The target was a Big-1 domain-containing protein from a Crocinitomicaceae bacterium.

Target sequence: MNRENNLYNSRNWAKYLLILFVFIGIQSCYKPKSTIATITVLNDSNNSPVSGATVRLFYEDPTGINTSIIDVQNETTSEGIVNFDFSEYYKDGQAGFAVLDIEVNNTFVGVVQIEERTTTEKTVYL

Starting nanobody, numbered sequentially along the chain: QVQLQESGGGLVQAGGSLRLSCAASGTIPSNYRRGWYRQAPGKQREWVAGINRYGYTFYADFVKGRFTISRDNAKNTVFLQMNSLKPEDTAVYYCNRLLNFFSPADDPWGKGTQVTVSS

Structure prediction before any mutation:
């Protein structure tokens, strides 16, 4: 057994701190966080998940001036959950957000605000 | 051609109130999505409040509880009632017909209305 166990332990602690610092630095060089909307659909009567429901996130420009529209849809899983990935809208570092209408099976159920580099969670009820 | 014109800004002491107006000049449906944005010198334009075609209102976290957006469909006008104003609310306020990732780039911005809150 090494007589300098306390000094050896102190030096090992410094090594762990260095390893942690390098790991933190490596993580900060990775790509930015994704921009995700997670929608959960529950039955209003019993809070059970609604599977296979069509969730539509959208806005429309009836004036025709805006040539870019958002109108995406997908179906909920057995857990009543659906994800939408908007990360490509922010890949060039543009700041911003959107407020989209939510329809479930063609019924308006609310709105969701999407912010750059965040995951937004919204629960809606049928 | 649709234009949105902001008005109602001014100089006010902290704790004061202002009411901004966004009048549409042209053919815009009275229930169309509208919102307020603001831009302070040297900062990016940021969203403040919105109202959708169903009449739902929604607010940025920094202004919730102090500001109220409303709509008068007969006049095709949207309002922003701003209460309990803080010096940090000093900015040029803009309205726009769309709340979208690309809306500011695709729609023309008006001149805005200056709000200055003195401490």

All structures and binding outcomes here were predicted by computation, and none was measured.

The first trial combined the binder mutations Arg33Phe, Arg53Asn, Tyr59Pro and Arg97Lys. In CDR1, Arg33 lay against target Tyr59 and hydrogen-bonded to the backbone of target Val99. In CDR3, Arg97 formed a salt bridge with target Asp61, while the two CDR2 residues made only glancing contacts. The variant ranked far lower than the starting design and could not be placed reliably. Losing the arginines' polar contacts may have contributed.

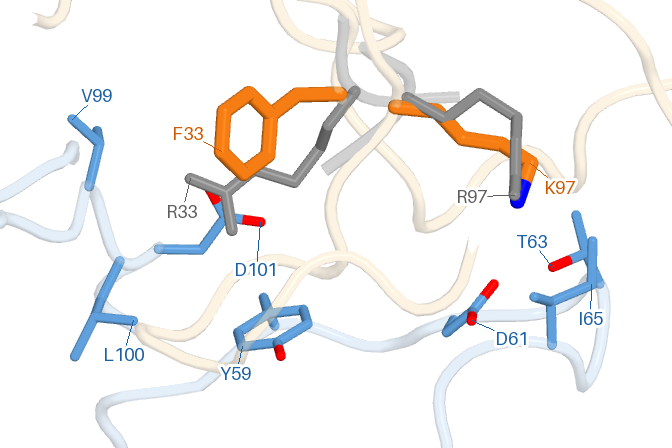
Arg33Phe and Arg97Lys are overlaid on the starting pose near target Tyr59, Asp61 and Val99, with old side chains gray, new ones orange and target residues blue. Throughout, dashed lines are the polar contacts of just the one model drawn; the text counts only contacts that most of the models share.

Leu99Gly removed a CDR3 side chain that grazed target Tyr59, Ala98 and Val99. Predicted affinity fell, and the pose became uncertain. With so little contact to lose, added flexibility in this version of the loop was a plausible cause.

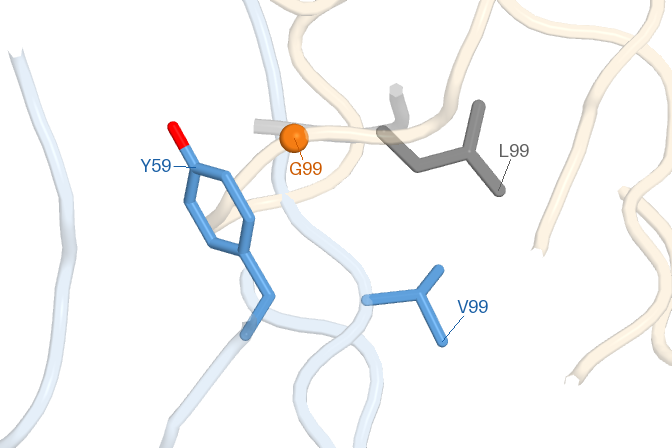
Leu99Gly is overlaid on the earlier pose beside target Tyr59 and Val99.

Next came Tyr54Glu, Leu99Ile, Asn100Ser and Phe102Met. Tyr54 in CDR2 rested on target Phe108. Beside the lightly engaged Leu99, Asn100 met target Tyr59 and Ile70, and Phe102 met target Ser68 and Tyr89. This was a poorer predicted binder. No dependable pose emerged, and no single mutation could be blamed.

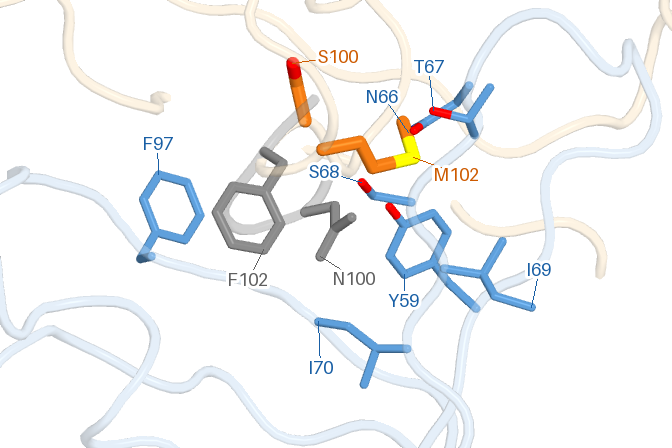
Asn100Ser and Phe102Met are overlaid on the earlier pose near target Tyr59, Ser68 and Ile70.

Ser103Gln lengthened a CDR3 residue that brushed target Asn66. The ranking was essentially unchanged. Glutamine found no lasting partner, suggesting that this side chain mattered little, although binder Tyr56 gained contact with target Val111. The starting design remained the parent.

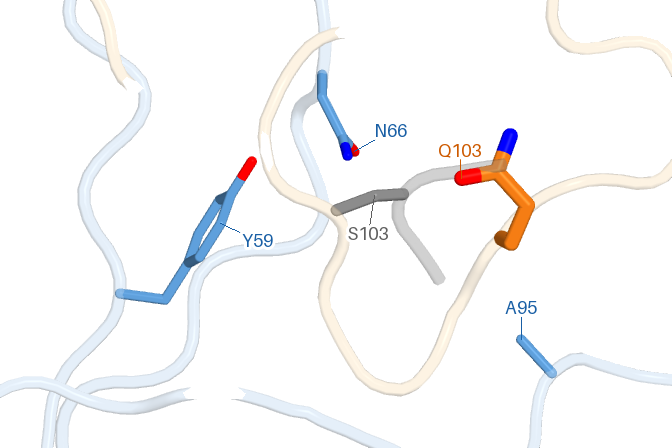
Ser103Gln is shown with target Tyr59, Asn66 and Ala95.

The fifth trial changed CDR3 through Asn100Pro, Ser103Asp, Pro104Gln and Asp106Leu. Of the old residues, only Asn100 had substantial contacts, with target Tyr59 and Ile70. The design ranked higher and became the parent. In a shifted pose, Pro100 lay against target Tyr59, and binder Asn31 and Tyr56 reached target Pro62 and Val111, respectively. Some aromatic contacts went, including that of binder Phe102 with target Tyr89. Proline may have stiffened the loop favorably, but its effect was not isolated.

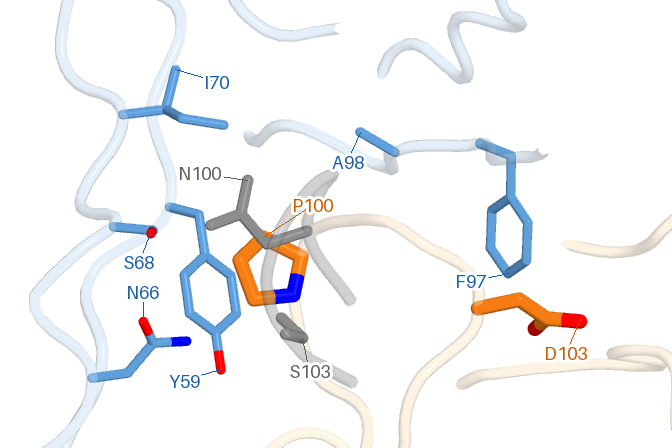
Asn100Pro and Ser103Asp appear near target Tyr59, Asn66 and Ile70.

Asn31Trp, Arg33Trp, Phe58Leu and Phe101Met followed. Asn31 touched target Pro62, and Arg33 now also formed a salt bridge with target Asp101. Phe58 covered target Val99 and Val111, while Phe101 nestled among target Ile70, Tyr90 and Ala98. Predicted affinity fell sharply, leaving no trustworthy pose. Loss of the salt bridge or of the phenylalanines' fit could have explained it.

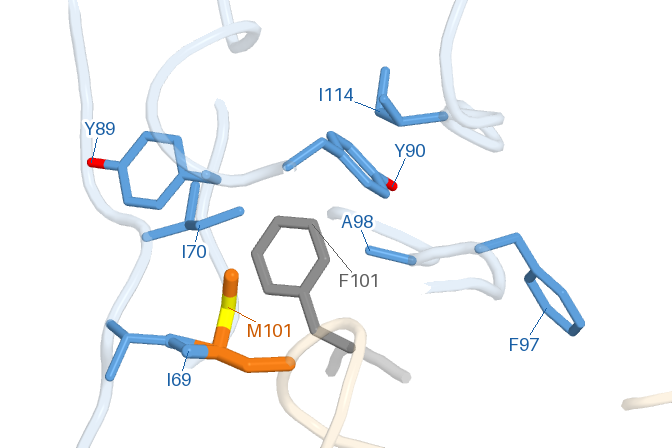
Phe101Met is shown among target Ile70, Tyr90 and Ala98.

Phe102Val altered a residue that by now only skimmed target Gly96 and Phe97. The variant was predicted to bind better and was carried forward. Val102 packed against target Phe97 and Val99 and made a backbone-to-backbone hydrogen bond with that phenylalanine, though CDR1 lost some contacts. Valine favors an extended backbone, which probably suited this pairing.

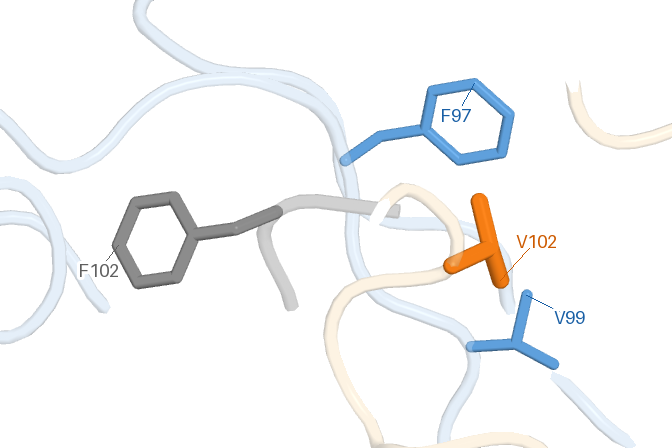
Phe102Val appears beside target Phe97 and Val99, with the old binder laid onto the new pose.

The eighth trial introduced Tyr32Lys, Arg33Tyr, Leu99Lys and Pro100Val. Tyr32 engaged target Pro62, Arg33 held its salt bridge, and Leu99 grazed target Tyr59. Pro100 touched target Tyr59 and Ile70 and paired with the backbone of target Val99. The design ranked far worse. The pose moved, Lys32 found no partner, Phe101 lost packing and Val102 lost its backbone bond. Tyr33 hydrogen-bonded to target Asp101, perhaps a poor substitute for a charge pair.

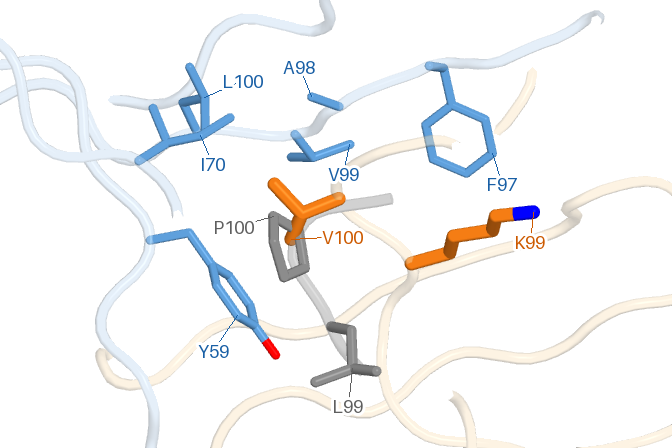
Pro100Val and Leu99Lys are shown with target Tyr59, Ile70, Phe97 and Ala98.

Asn31Gly, Arg33Glu, Leu99Met and Phe101Thr were tried together. Asn31 and Leu99 had little or no contact, whereas Arg33 paired with target Asp101 and Phe101 sat among target Ile70, Tyr90, Gln94 and Ala98. The result was a much poorer predicted binder with an unresolved pose. Glutamate may have repelled the aspartate, and threonine was probably too small to replace the ring.

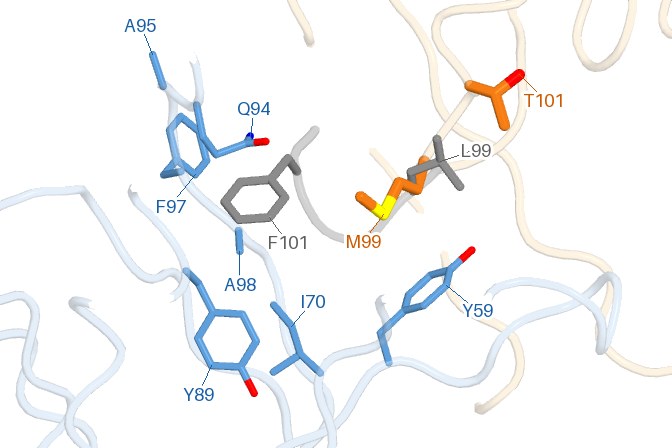
Phe101Thr and Leu99Met are overlaid on the parent's pose near target Tyr59, Ile70 and Ala98.

Leu98Met changed a CDR3 residue whose backbone hydrogen-bonded to target Tyr59. Predicted affinity rose, and the mutation was kept. The bond persisted, while binder Val102 lost contact with target Val99, so the contacts did not explain the gain.

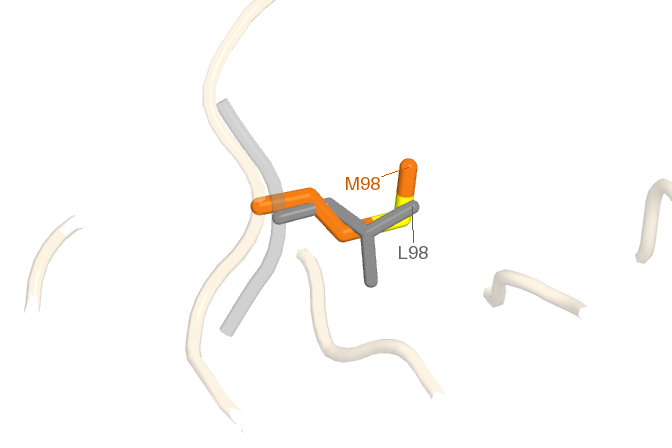
Leu98Met is shown with no target residue close enough to draw.

The next trial brought Arg33Tyr, Pro100Asn, Val102Phe and Asp103Ser. Arg33 supplied the salt bridge, Pro100 and Val102 paired with the target backbone, and Asp103 brushed target Gln94 and Ala95. The variant ranked far below the parent and had no reliable pose. Undoing two earlier loop changes may have compounded the loss of arginine.

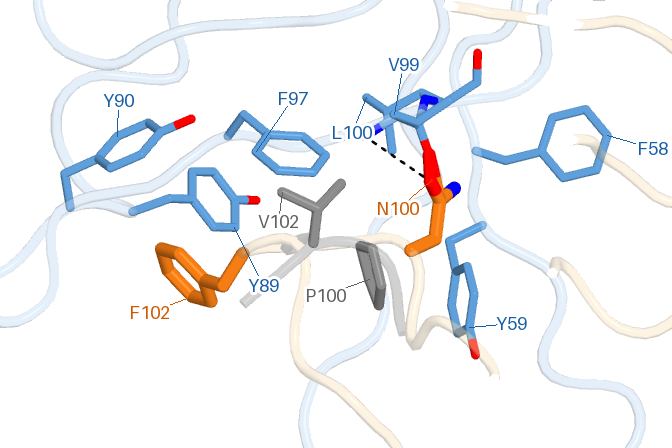
Pro100Asn and Val102Phe appear with target Tyr59, Phe97 and Val99.

Tyr59Arg replaced the binder's own Tyr59, a CDR2 residue in marginal contact with target Gln113. Predicted affinity held about level, and the parent stayed. Arginine made the same faint contact, as might be expected at the interface's rim.

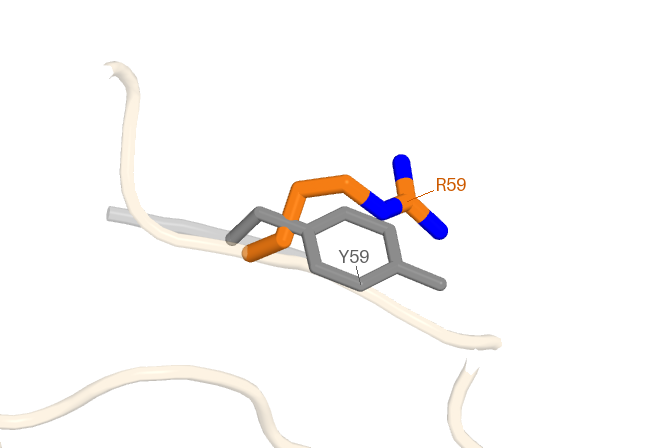
Binder Tyr59Arg is shown without any nearby target residue.

Tyr54Met exchanged a side chain that lay on target Phe108 and hydrogen-bonded to target Glu103. This design was predicted to bind far worse. Methionine made no stable contact, the pose shifted, and binder Tyr56 and Met98 lost contacts too. The site apparently favored tyrosine's combination of ring and hydroxyl.

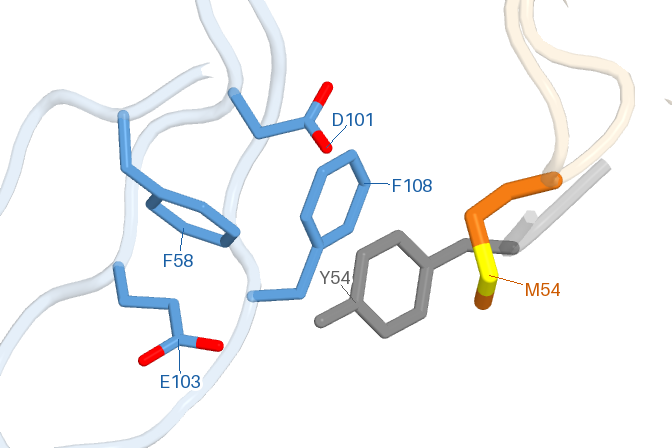
Tyr54Met is shown near target Glu103 and Phe108.

The fourteenth trial made Tyr32Leu, Arg33Lys, Asn52Met and Asp103Ala. Tyr32 leaned on target Pro62, both Arg33 and Asn52 bonded to target Asp101, and Asp103 was peripheral. It ranked much lower, with no convincing placement. Lysine kept the charge but lacked arginine's spread of hydrogen-bond donors, and methionine lacked asparagine's amide, so the network around the target aspartate may have broken.

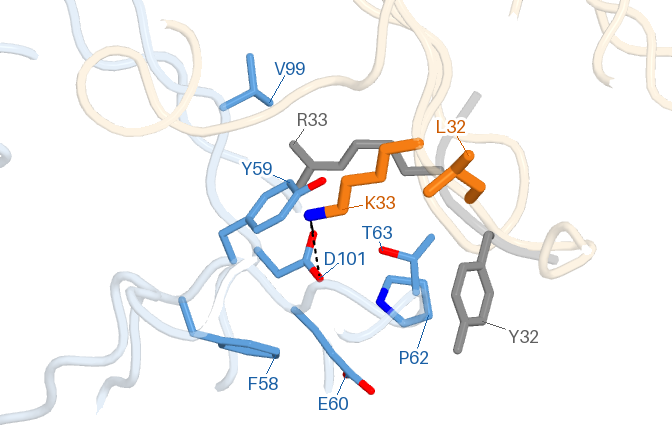
Arg33Lys and Tyr32Leu appear near target Pro62, Val99 and Asp101.

Tyr32Lys, Phe58Ile, Leu99Phe and Pro100Lys spanned all three loops. Tyr32 contacted target Pro62, Phe58 covered target Val99 and Val111, and Leu99 and Pro100 met target Tyr59. Predicted affinity fell steeply. Without a credible pose, disrupted nonpolar packing was only a possible explanation.

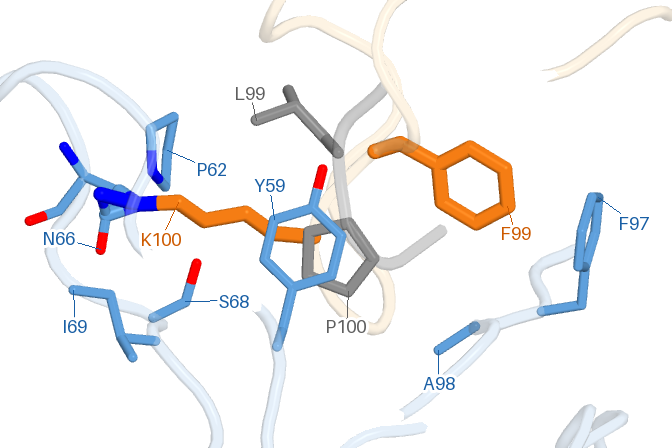
Pro100Lys and Leu99Phe are shown with target Tyr59, Phe97 and Ala98.

Tyr56Met replaced a CDR2 ring lying across target Phe108, Gly110 and Val111. The variant ranked far worse, and its position on the target was unclear. A flexible chain probably could not cover this patch as a flat ring did.

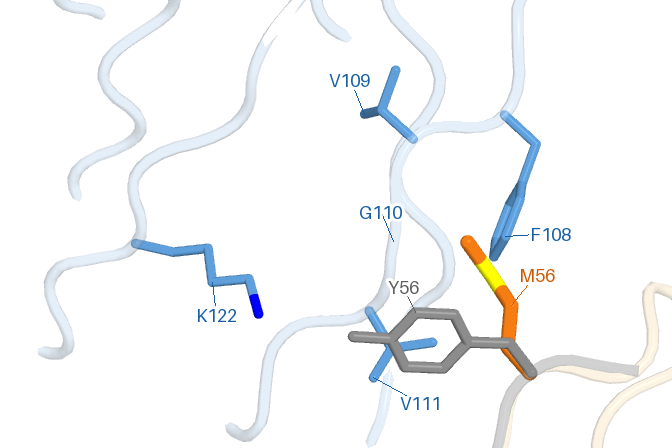
Tyr56Met is overlaid on the parent's pose beside target Phe108, Gly110 and Val111.

Arg53Lys, Thr57Gly, Leu99Gly and Asp107Gly came next. Arg53 now formed a salt bridge with target Glu60, Leu99 rested on target Tyr59, and the other two had no steady partners. The design ranked better and became the parent. Lys53 kept the bridge, Asn31 and Asn52 gained packing against target Pro62 and Asp101, respectively, and Gln104 lost a hydrogen bond to target Gln94. Leu99Gly alone had ranked lower earlier, so either the remodelled loop tolerated it or the accompanying mutations outweighed its cost.

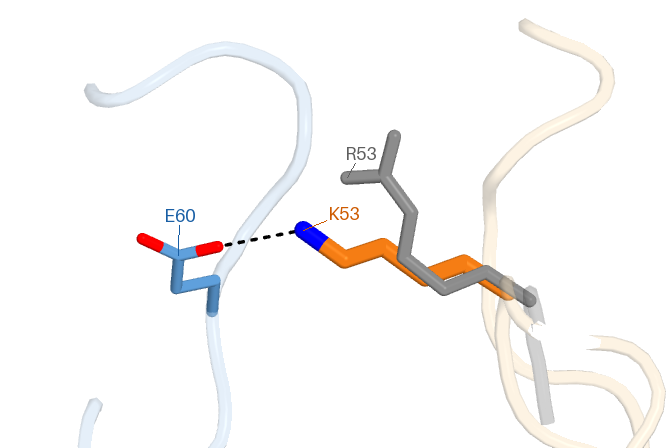
Arg53Lys is shown beside target Glu60.

Another trial combined Asn52His, Phe58Tyr, Asp103Glu and Gln104Arg. Asn52 bonded to target Asp101, Phe58 touched target Val99, and the two CDR3 residues scarcely reached the target. The variant was predicted to bind worse. His52 kept the bond and reached target Phe108, Tyr58 added target Val111, and Glu103 bonded to the backbone of target Phe97. However, binder Tyr54 and Met98 lost their hydrogen bonds, and Pro100 left target Ile70. The new contacts may have displaced more valuable ones.

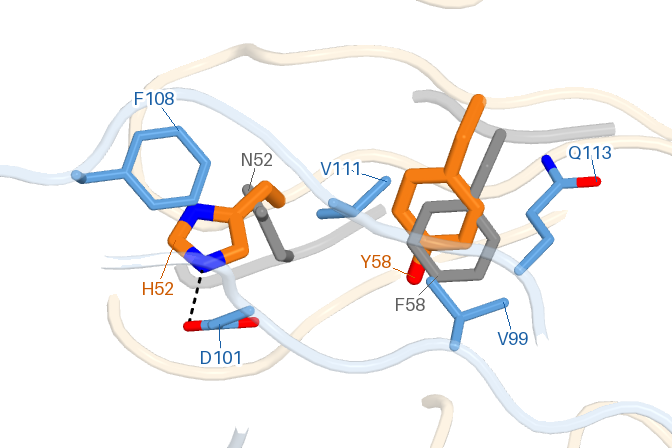
Asn52His and Phe58Tyr appear with target Val99, Asp101, Phe108 and Val111.

The best design came from the seventeenth trial and ranked far higher than the start, with a confidently predicted interface. It carried Arg53Lys, Thr57Gly, Leu98Met, Leu99Gly, Asn100Pro, Phe102Val, Ser103Asp, Pro104Gln, Asp106Leu and Asp107Gly.

Final sequence: QVQLQESGGGLVQAGGSLRLSCAASGTIPSNYRRGWYRQAPGKQREWVAGINKYGYGFYADFVKGRFTISRDNAKNTVFLQMNSLKPEDTAVYYCNRMGPFVDQALGPWGKGTQVTVSS

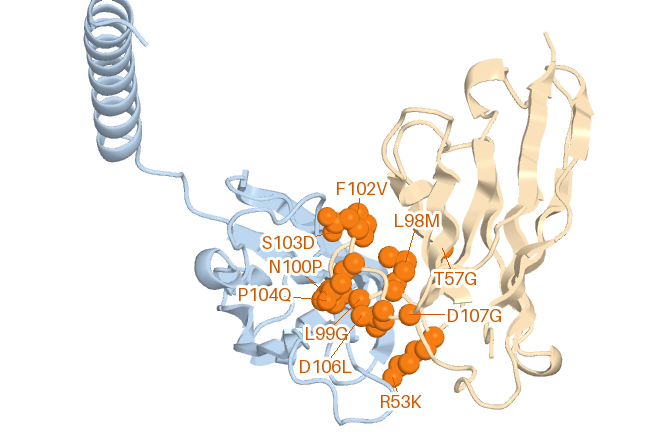
The whole final complex shows the target in pale blue and the binder in pale orange, with side chains that differ from the start as orange spheres.

The predictions favored tyrosines at binder positions 54 and 56, covering target Phe108 and reaching target Glu103 and Val111. Methionine at either position was enough to lower the ranking greatly. They also favored partners for the target's acids: Arg33 and Asn52 for target Asp101, and a positive residue at position 53 for target Glu60. Every variant lacking Arg33 ranked far worse, though each carried other mutations.

In CDR3, the favored arrangement had compact Pro100 and Val102 pairing with the target backbone, and Phe101 between them filling a largely hydrophobic site. Valine at 102 and methionine at 98 each raised predicted affinity as single mutations. Binder Tyr32, Trp47 and Phe58 added aromatic packing against target Pro62, Phe97 and Val99, respectively. The predictions argued against replacing Arg33, trading the contact rings for nonaromatic side chains, or adding contacts at the expense of established hydrogen bonds.